# Nanobody design against a Desulfovibrio phage baseplate plug protein

The target was a phage baseplate plug family protein from Desulfovibrio, possibly a single domain of it: MLELPLEATVNQEFLVTLGEQDCTVALYQRGAGMYLDLRVGGVTVCQGAICQPGIGIIQAATDTFEGQLYMLDERSRPDQQQAPQWTGLGTRWRLYWLTPEEVDEVETANFEAALNG

The starting binder was a 121-residue nanobody (VHH): QVQLVESGGGLVQAGGSLRLSCAASGYTSSVRVYGWFRQAPGKEREGVAAMFTRTGTTLYADSVKGRFTISRDKGKNTVYLQMDSLKPEDTATYYCAARTNYDLFGIFTHWGQGTQVTVSS

Here is the predicted structure of the unmutated complex.
């Protein structure tokens, strides 16, 4: 898994290479919502995707983007995740790219703990 | 939209076996994890088994390891729970569940109505 470095700002746009995918990421807060736009090699994958903590940002099936993006609340327990605020970007709320294998690994570990915890 | 319907519950003697079925319908290609849960009277619902559809990875609660097997017939959109060496403690309502989202910490999003399993001593 790879952390995408964020600045604590209301709007930001940056280039990042995720695996072999050259991506443009825009992240912006409008009112109470935090939203993400993703392009891969100039092709739009999503626009205005809501960033909810612990929920995959890329909701639609796509052949142009491999993996998933997650915004995580690093301060809160899994059952107490809070919506991201721009003032906490890069510290409390961090953005990660996970490969499909990494998503399965994390979910397997979390589910096994819930089954036997 | 995914719908789940359990069947195959019933009364069985201790040491016996039973196979539960869960027929999935609707947008089943969206299902990422199938699970079996159970709830005995007066107790909290607990997870029993899970299967990840992408890898086929299976997980079991410690209380059922070696006795229960989750499996799937993709062609029939059906998930099974084979229950062997049944004990009175396995008496519960059994629920089939599905998770369709990418919630890393989340719960199952779709549930069946449940099927009763009663294990007599």

The target site combined a helical stretch from Pro100 to Asn116, strand residues including Tyr70 and Leu72, and loops carrying Gly54, Ile55, Gly56, Pro78 and Gln81. The helical stretch displayed acidic side chains (Glu101, Asp104, Glu107, Glu112) alongside hydrophobic ones (Val106, Phe111, Leu115). The binder met it with CDR1 and CDR2, while CDR3 extended to the strands and loops.

All structures and binding outcomes here were computed, and none was measured in an experiment. Each trial was compared with the parent sequence, meaning the best design up to that point. Substitutions always refer to the binder, and numbering runs sequentially along each chain rather than by an antibody scheme.

## 1. Asn101Tyr and Asp103Ser

With Asn101Tyr and Asp103Ser in CDR3, the design ranked about level with the parent sequence, which was retained. Tyr101 reached target Ile55 and Gln59, where asparagine had made no lasting contact, and Ser103 formed a backbone hydrogen bond to target Glu107. Binder Arg54 meanwhile left target Pro100, and binder Tyr102 lost its hydrogen bond to target Tyr70. The gains and losses may have cancelled.

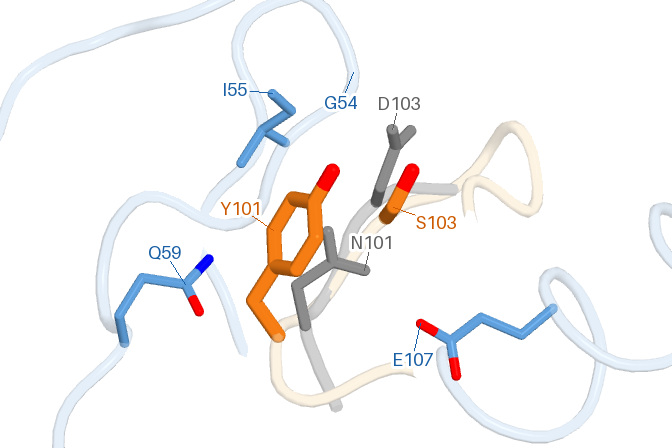
Asn101Tyr and Asp103Ser near target Gly54, Ile55, Gln59 and Glu107, with old side chains gray, new ones orange and target residues blue. Here and below, any dashes link polar atoms that lie close in one sampled model; the text counts only contacts that most of the models share.

## 2. Leu59Phe and Phe105Leu

Leu59Phe in CDR2, paired with Phe105Leu in CDR3, ranked far worse. Leu59 had rested against target Thr108, Phe111 and Glu112, and Phe105 against target Gly54, Leu72, Pro78 and Gln81. The variant could not be placed reliably on the target, so either the added bulk at 59 or the missing ring at 105 could have been responsible.

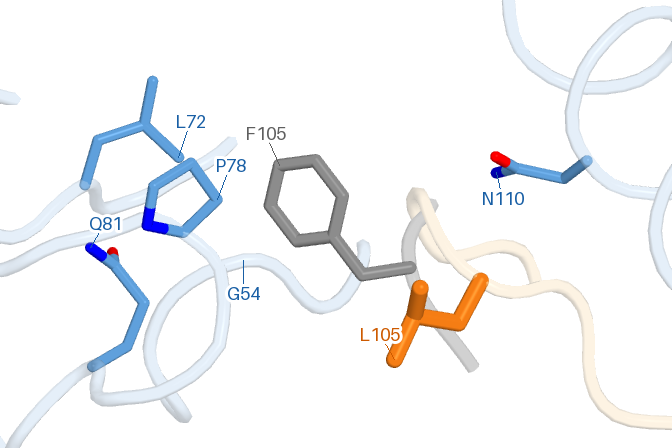
Phe105Leu beside target Gly54, Leu72, Pro78, Gln81 and Asn110.

## 3. Arg32Tyr and Phe105Trp

Combining Arg32Tyr in CDR1 with Phe105Trp was predicted to make binding far weaker. Tyrosine could not reproduce the salt bridge from Arg32 to target Glu107, and tryptophan may have been too large for the space by target Pro78. With no trustworthy model of the complex, both explanations remained conjecture.

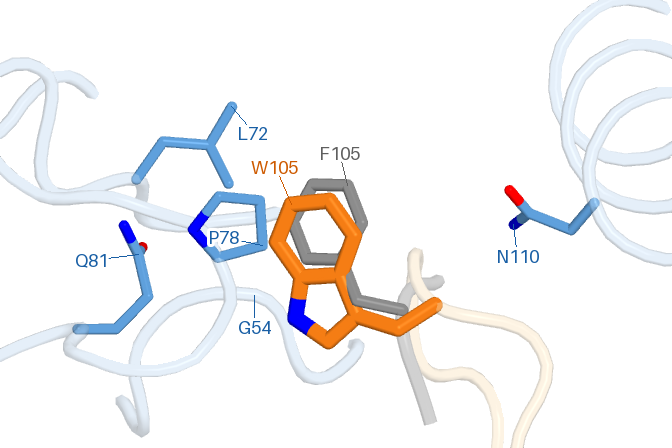
Phe105Trp with target Gly54, Leu72, Pro78, Gln81 and Asn110.

## 4. Leu59Val and Phe108Tyr

The design carrying Leu59Val and the CDR3 substitution Phe108Tyr ranked far worse. Both original side chains had touched target Phe111. Valine has a shorter reach and tyrosine adds a polar hydroxyl, so either might have disturbed this hydrophobic patch, but the binding geometry was too uncertain to tell.

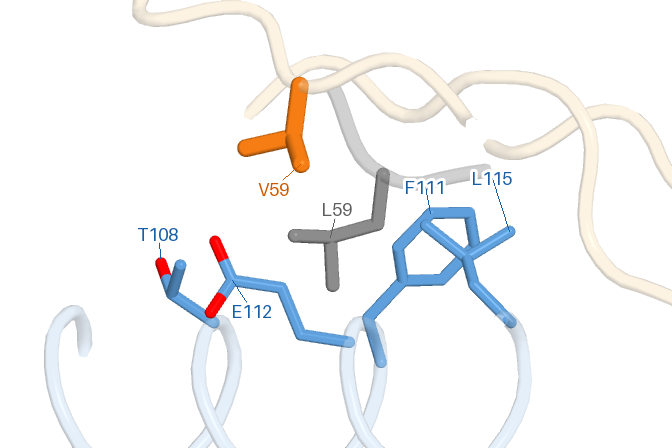
Leu59Val near target Thr108, Phe111, Glu112 and Leu115.

## 5. Arg99Lys and Phe105Tyr

Arg99Lys and Phe105Tyr, both in CDR3, ranked better and gave the new parent sequence. Lys99 preserved the salt bridge to target Glu107 and also lay against target Phe111. Tyr105 stayed with target Pro78 and Gln81, trading Gly54 and Leu72 for Asn110. The added contact with the Phe111 ring may have helped, though neither substitution was tested alone.

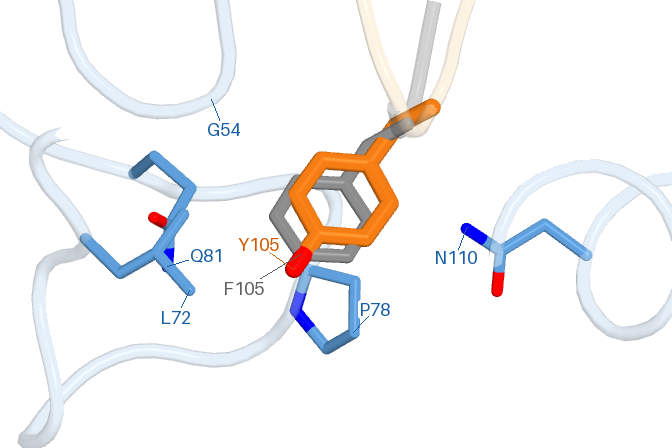
Phe105Tyr among target Gly54, Leu72, Pro78, Gln81 and Asn110.

## 6. Tyr102Pro and Leu104Ile

Introducing Tyr102Pro and Leu104Ile into CDR3 gave a design predicted to bind far more weakly. Tyr102 had touched target Gln68 and made a main-chain hydrogen bond with target Gly56, and both were lost. Proline lacks an amide hydrogen and restricts the backbone, making it the likelier cause, since Ile104 kept leucine's hydrogen bonds to target Gly54 and Asn110. Binder Arg32 also lost the salt bridge to target Asp104 that it had in the parent sequence.

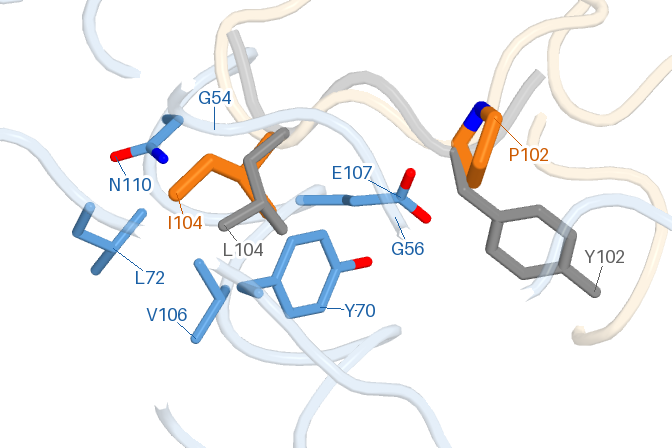
Tyr102Pro and Leu104Ile with target Gly54, Gly56, Tyr70, Leu72, Val106, Glu107 and Asn110.

## 7. Leu59Arg, Leu104Ile and Tyr105Asp

Together, Leu59Arg, Leu104Ile and Tyr105Asp ranked worse. Arg59 gained a salt bridge to target Glu112 but gave up target Phe111. Asp105, short and charged, held none of tyrosine's contacts with target Pro78, Gln81 and Asn110. Ile104 behaved much like leucine, which suggested that the lost packing at 59 and 105 outweighed the new charge pair.

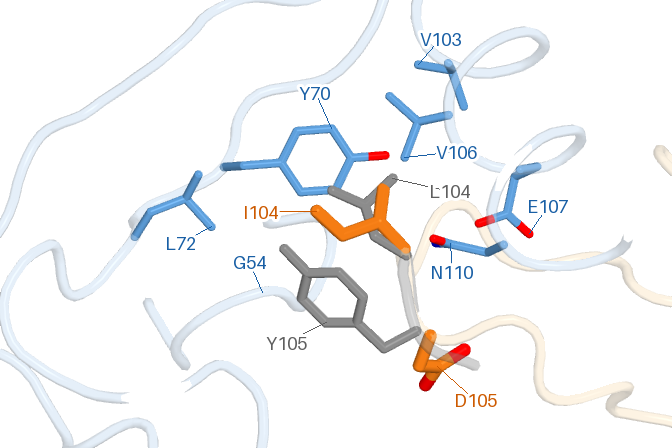
Leu104Ile and Tyr105Asp with target Gly54, Tyr70, Leu72, Val103, Val106, Glu107 and Asn110.

## 8. Phe52Tyr and Leu104Ile

Predicted binding weakened with Phe52Tyr in CDR2 and Leu104Ile. Phe52 had lain against target Glu107, Thr108 and Phe111. Tyrosine hydrogen-bonded to the Thr108 backbone but left Phe111, which binder framework residue Phe37 now touched. Because Ile104 retained leucine's contacts, a less favorable fit of the ring at 52 was a plausible cause.

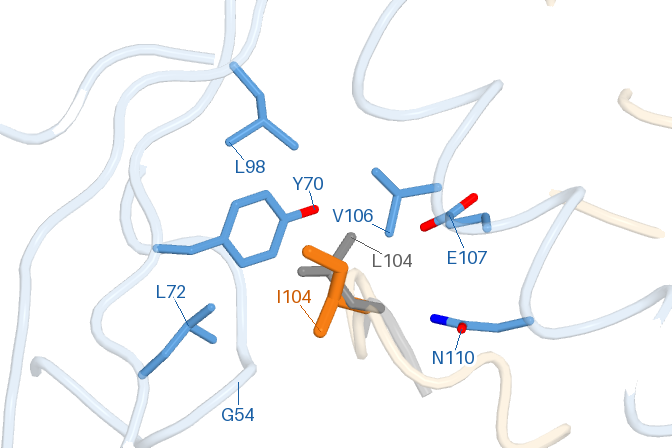
Leu104Ile among target Gly54, Tyr70, Leu72, Leu98, Val106, Glu107 and Asn110.

## 9. Leu59Met, Asn101Lys and Tyr105Val

Leu59Met, Asn101Lys and Tyr105Val left the design ranking far worse. Asn101 had only grazed target Glu107, whereas Leu59 had leaned on target Thr108 and Phe111, and Tyr105 on the target loop around Pro78. Losing that packing may have mattered most, but no dependable complex emerged to show it.

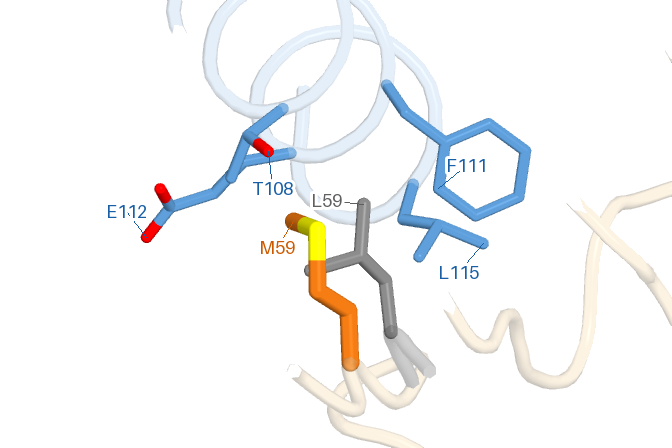
Leu59Met beside target Thr108, Phe111, Glu112 and Leu115.

## 10. Arg32Leu and Leu59Gln

The variant with Arg32Leu and Leu59Gln was predicted to bind more weakly. Leu32 made no persistent contact in place of arginine's salt bridges to target Asp104 and Glu107. Polar Gln59 kept target Thr108 but lost Phe111, and binder framework residue Asp62 left target Asn116. Both charge pairing and hydrophobic contact had diminished, and extra CDR3 packing apparently did not compensate.

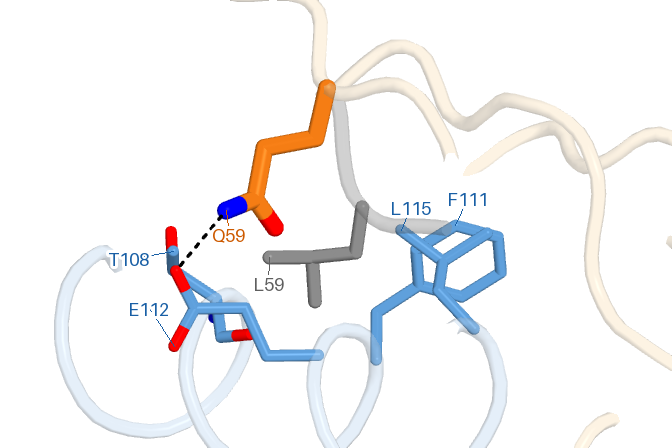
Leu59Gln next to target Thr108, Phe111, Glu112 and Leu115.

## 11. Asp103Leu and Leu104Phe

Asp103Leu with Leu104Phe ranked far worse, a result the local contacts did not explain. Leu103 touched target Ile55 as aspartate had, and Phe104 kept leucine's contacts while adding packing against target Gly54 and Leu72. Farther away, binder Arg32 lost target Asp104 and binder Asp62 lost target Asn116, so the larger ring may have changed how the nanobody sat.

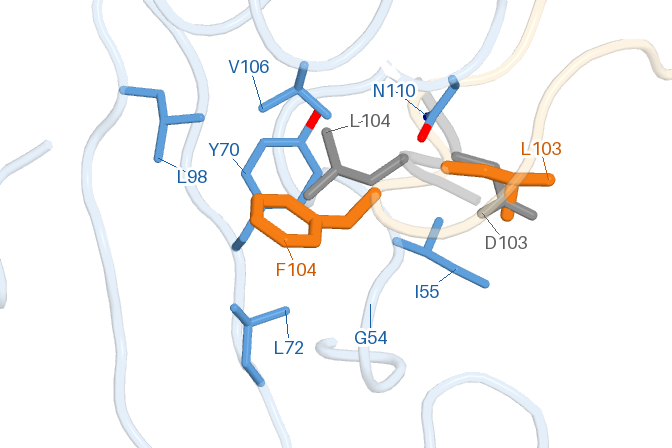
Asp103Leu and Leu104Phe with target Gly54, Ile55, Tyr70, Leu72, Leu98, Val106 and Asn110.

## 12. Arg32His, Leu104Phe and Tyr105Asn

Far weaker binding was predicted for Arg32His, Leu104Phe and Tyr105Asn. Histidine, shorter than arginine and usually neutral, touched target Glu107 without forming salt bridges. Asn105 lost target Pro78 and Gln81 and only brushed Asn110. Phe104 again reached target Leu72, but its effect could not be separated from these losses.

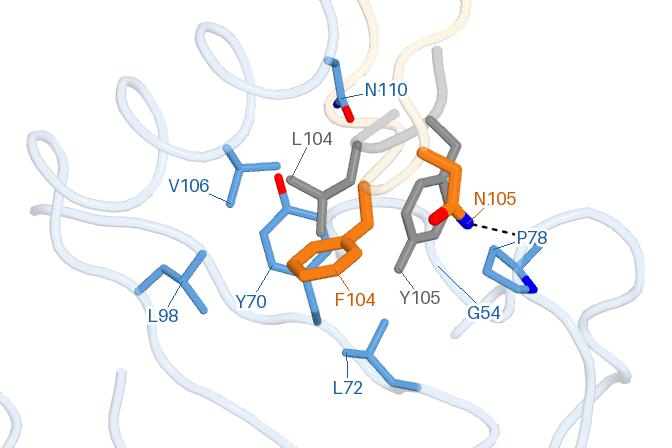
Leu104Phe and Tyr105Asn with target Gly54, Tyr70, Leu72, Pro78, Leu98, Val106 and Asn110.

## 13. Tyr102Phe and Tyr105Phe

Tyr102Phe and Tyr105Phe made little difference to the ranking, and the parent sequence stayed in place. Phe102 lost target Gln68 but preserved the backbone hydrogen bonds to target Gly56 and Tyr70. Phe105 remained against target Pro78 and Gln81, exchanging Asn110 for Gly54. Neither hydroxyl appeared essential.

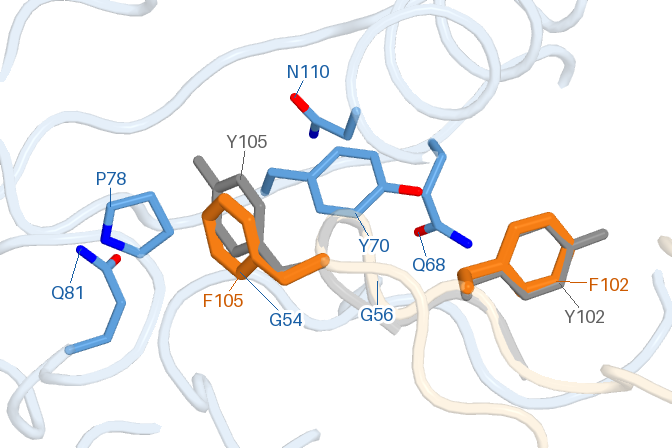
Tyr102Phe and Tyr105Phe with target Gly54, Gly56, Gln68, Tyr70, Pro78, Gln81 and Asn110.

## 14. Phe52Ile and Tyr105Val

The pairing of Phe52Ile with Tyr105Val ranked worse. Ile52 retained target Thr108 but lost Glu107 and Phe111, while Val105 fell short of target Pro78 and Gln81. Binder Arg32 also lost its salt bridge to target Asp104. The branched side chains were still hydrophobic, but seemed too short to replace the rings.

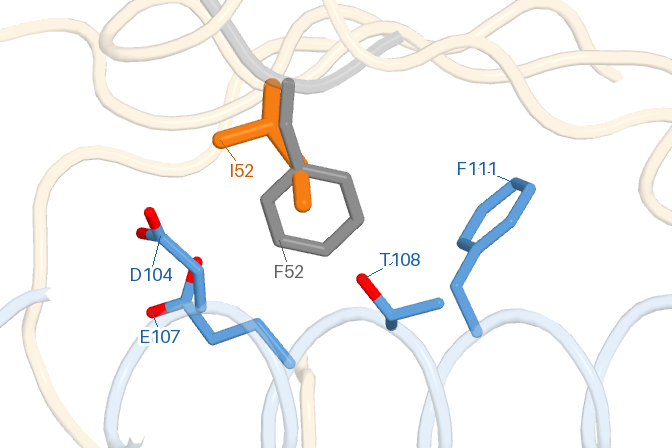
Phe52Ile near target Asp104, Glu107, Thr108 and Phe111.

## 15. Phe52His, Leu104Ile and Ile107Val

With Phe52His, Leu104Ile and the CDR3 substitution Ile107Val, the design was predicted to bind more tightly and became the parent sequence. His52 gave up target Thr108 and Phe111, instead touching target Asp104 and hydrogen-bonding to Glu107. Binder Arg54 and Thr55 also settled against target Asp104. Ile104 kept its backbone hydrogen bonds and reached target Leu72 in place of Val106, while binder position 107 had no stable contact before or after. A compact polar ring plausibly suited the acidic surface, although its contribution was not isolated.

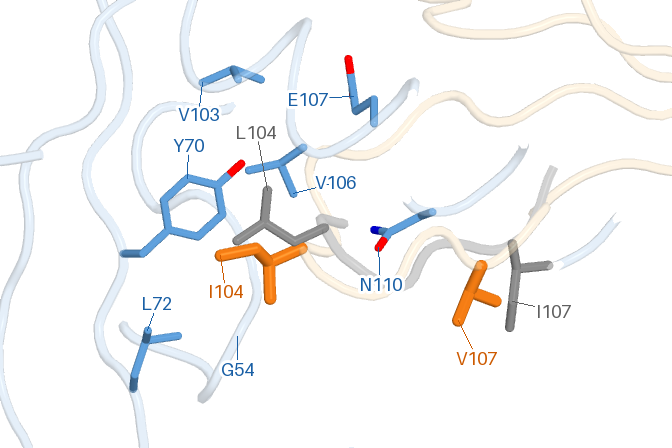
Leu104Ile and Ile107Val with target Gly54, Tyr70, Leu72, Val103, Val106, Glu107 and Asn110.

## 16. Leu59Arg and Gly106Pro

Leu59Arg, this time with Gly106Pro in CDR3, ranked far worse. Arginine again exchanged target Phe111 for a salt bridge to Glu112. Pro106 pressed against target Asn110, Phe111 and Ala114, where glycine had made little contact, but binder Tyr102 lost its main-chain bond to target Gly56. Proline may have forced the loop into a less suitable shape.

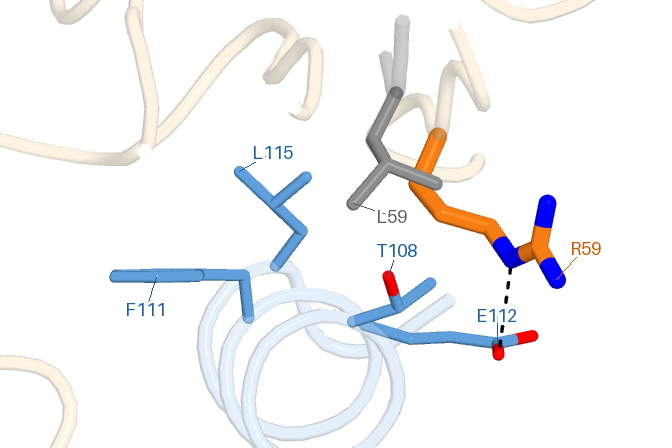
Leu59Arg among target Thr108, Phe111, Glu112 and Leu115.

## 17. Tyr105Leu and Phe108Thr

After Tyr105Leu and Phe108Thr, predicted binding was far weaker. The substitutions removed the rings that had met target Pro78 and Gln81 on one hand and target Phe111 on the other. The nanobody had no convincing placement, leaving the share of each loss unknown.

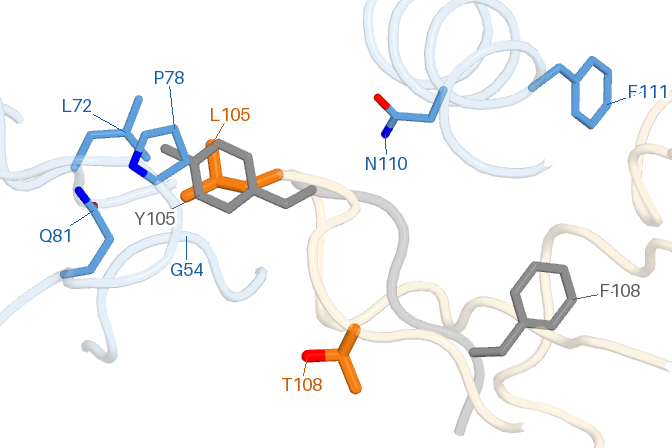
Tyr105Leu and Phe108Thr with target Gly54, Leu72, Pro78, Gln81, Asn110 and Phe111.

## 18. His52Asn and Phe108Arg

His52Asn and Phe108Arg ranked roughly even with the parent sequence and were not carried forward. The nanobody shifted: Asn52 left target Asp104 and Glu107 for Phe111, while Arg108 left Phe111 to touch target Ile55 and hydrogen-bond to the backbone of target Pro53. Binder framework residues Phe37 and Gly47 engaged target Leu115, perhaps offsetting the salt bridges lost from binder Arg32 to target Asp104 and from binder Arg54 to target Glu101. The tie therefore said little about either substitution in the earlier orientation.

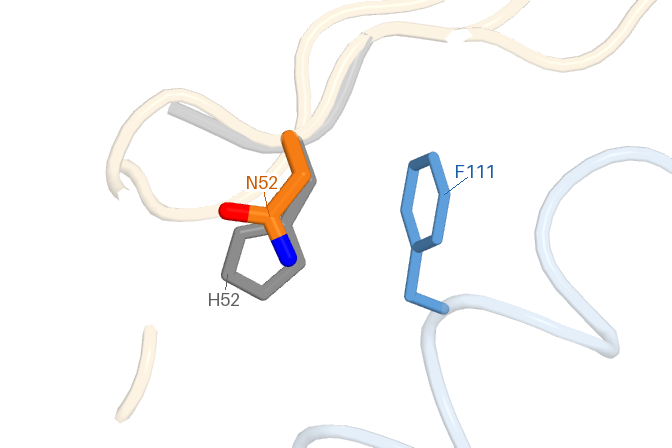
His52Asn beside target Phe111, with the old binder superimposed on the new pose.

## 19. Thr57Val and Lys99Ala

Thr57Val in CDR2 and Lys99Ala ranked better, and both were kept. Val57, like threonine, only skimmed target Thr108. Ala99 gave up the salt bridge to target Glu107 but still touched Phe111. Binder Ala50 gained target Leu115, and binder Asn101 gained target Ile55 and a backbone hydrogen bond to Gln59. The smaller residue at 99 may have allowed a closer fit while binder Arg32 and His52 still paired with target Glu107, but a contribution from Val57 could not be excluded.

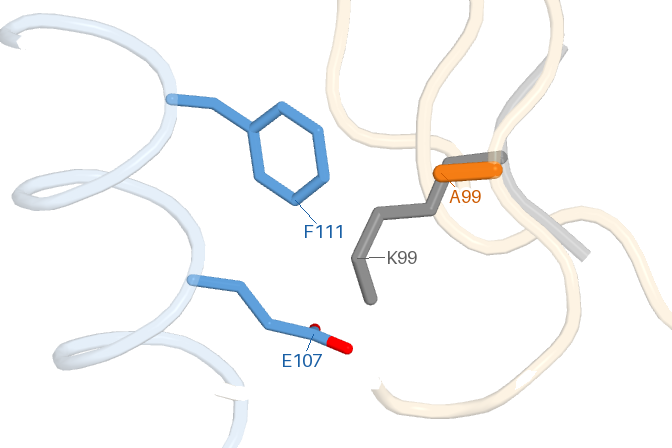
Lys99Ala near target Glu107 and Phe111.

## The final design

The design from trial 19 was the best overall. It ranked far better than the start, and its interface was predicted with confidence. It carried Phe52His, Thr57Val, Arg99Ala, Leu104Ile, Phe105Tyr and Ile107Val.

Final sequence: QVQLVESGGGLVQAGGSLRLSCAASGYTSSVRVYGWFRQAPGKEREGVAAMHTRTGVTLYADSVKGRFTISRDKGKNTVYLQMDSLKPEDTATYYCAAATNYDIYGVFTHWGQGTQVTVSS

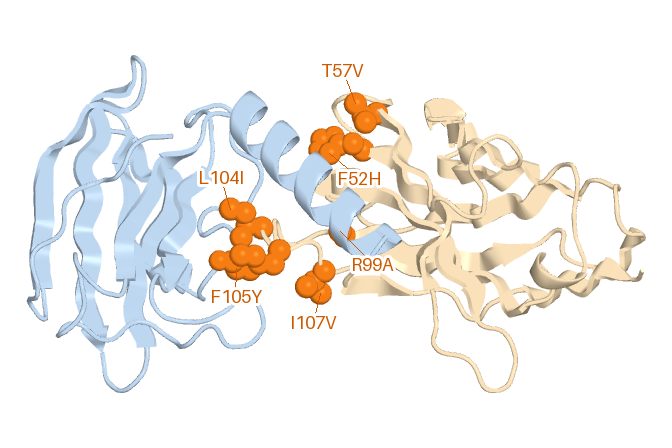
The final complex, with the target pale blue, the binder pale orange and side chains that differ from the start as orange spheres.

## What this target wants from a binder

Because every trial combined substitutions, preferences at single positions remained inferences. The predictions favored positive and polar partners for the target's acidic helical surface: binder Arg32 for Asp104 and Glu107, binder Arg54 for Glu101 and Asp104, and binder His52 for Glu107. A further positive charge at binder position 99 was dispensable.

Around target Phe111, they favored hydrophobic contact from binder Leu59, Phe108 and a small Ala99. Every design that replaced Leu59 ranked lower, even with a new salt bridge, and the only replacement of Phe108 that held its rank came with a shifted pose.

In CDR3, the predictions favored backbone hydrogen bonds from binder position 102 to target Gly56 and Tyr70, and from binder position 104 to target Gly54 and Asn110. Tyrosine or phenylalanine suited 102, leucine or isoleucine suited 104, and tyrosine or phenylalanine at 105 covered target Pro78 and Gln81. The changes to avoid, on these predictions, were loss of Arg32 or Leu59, proline at 102 or 106, phenylalanine at 104, and tryptophan or a nonaromatic residue at 105.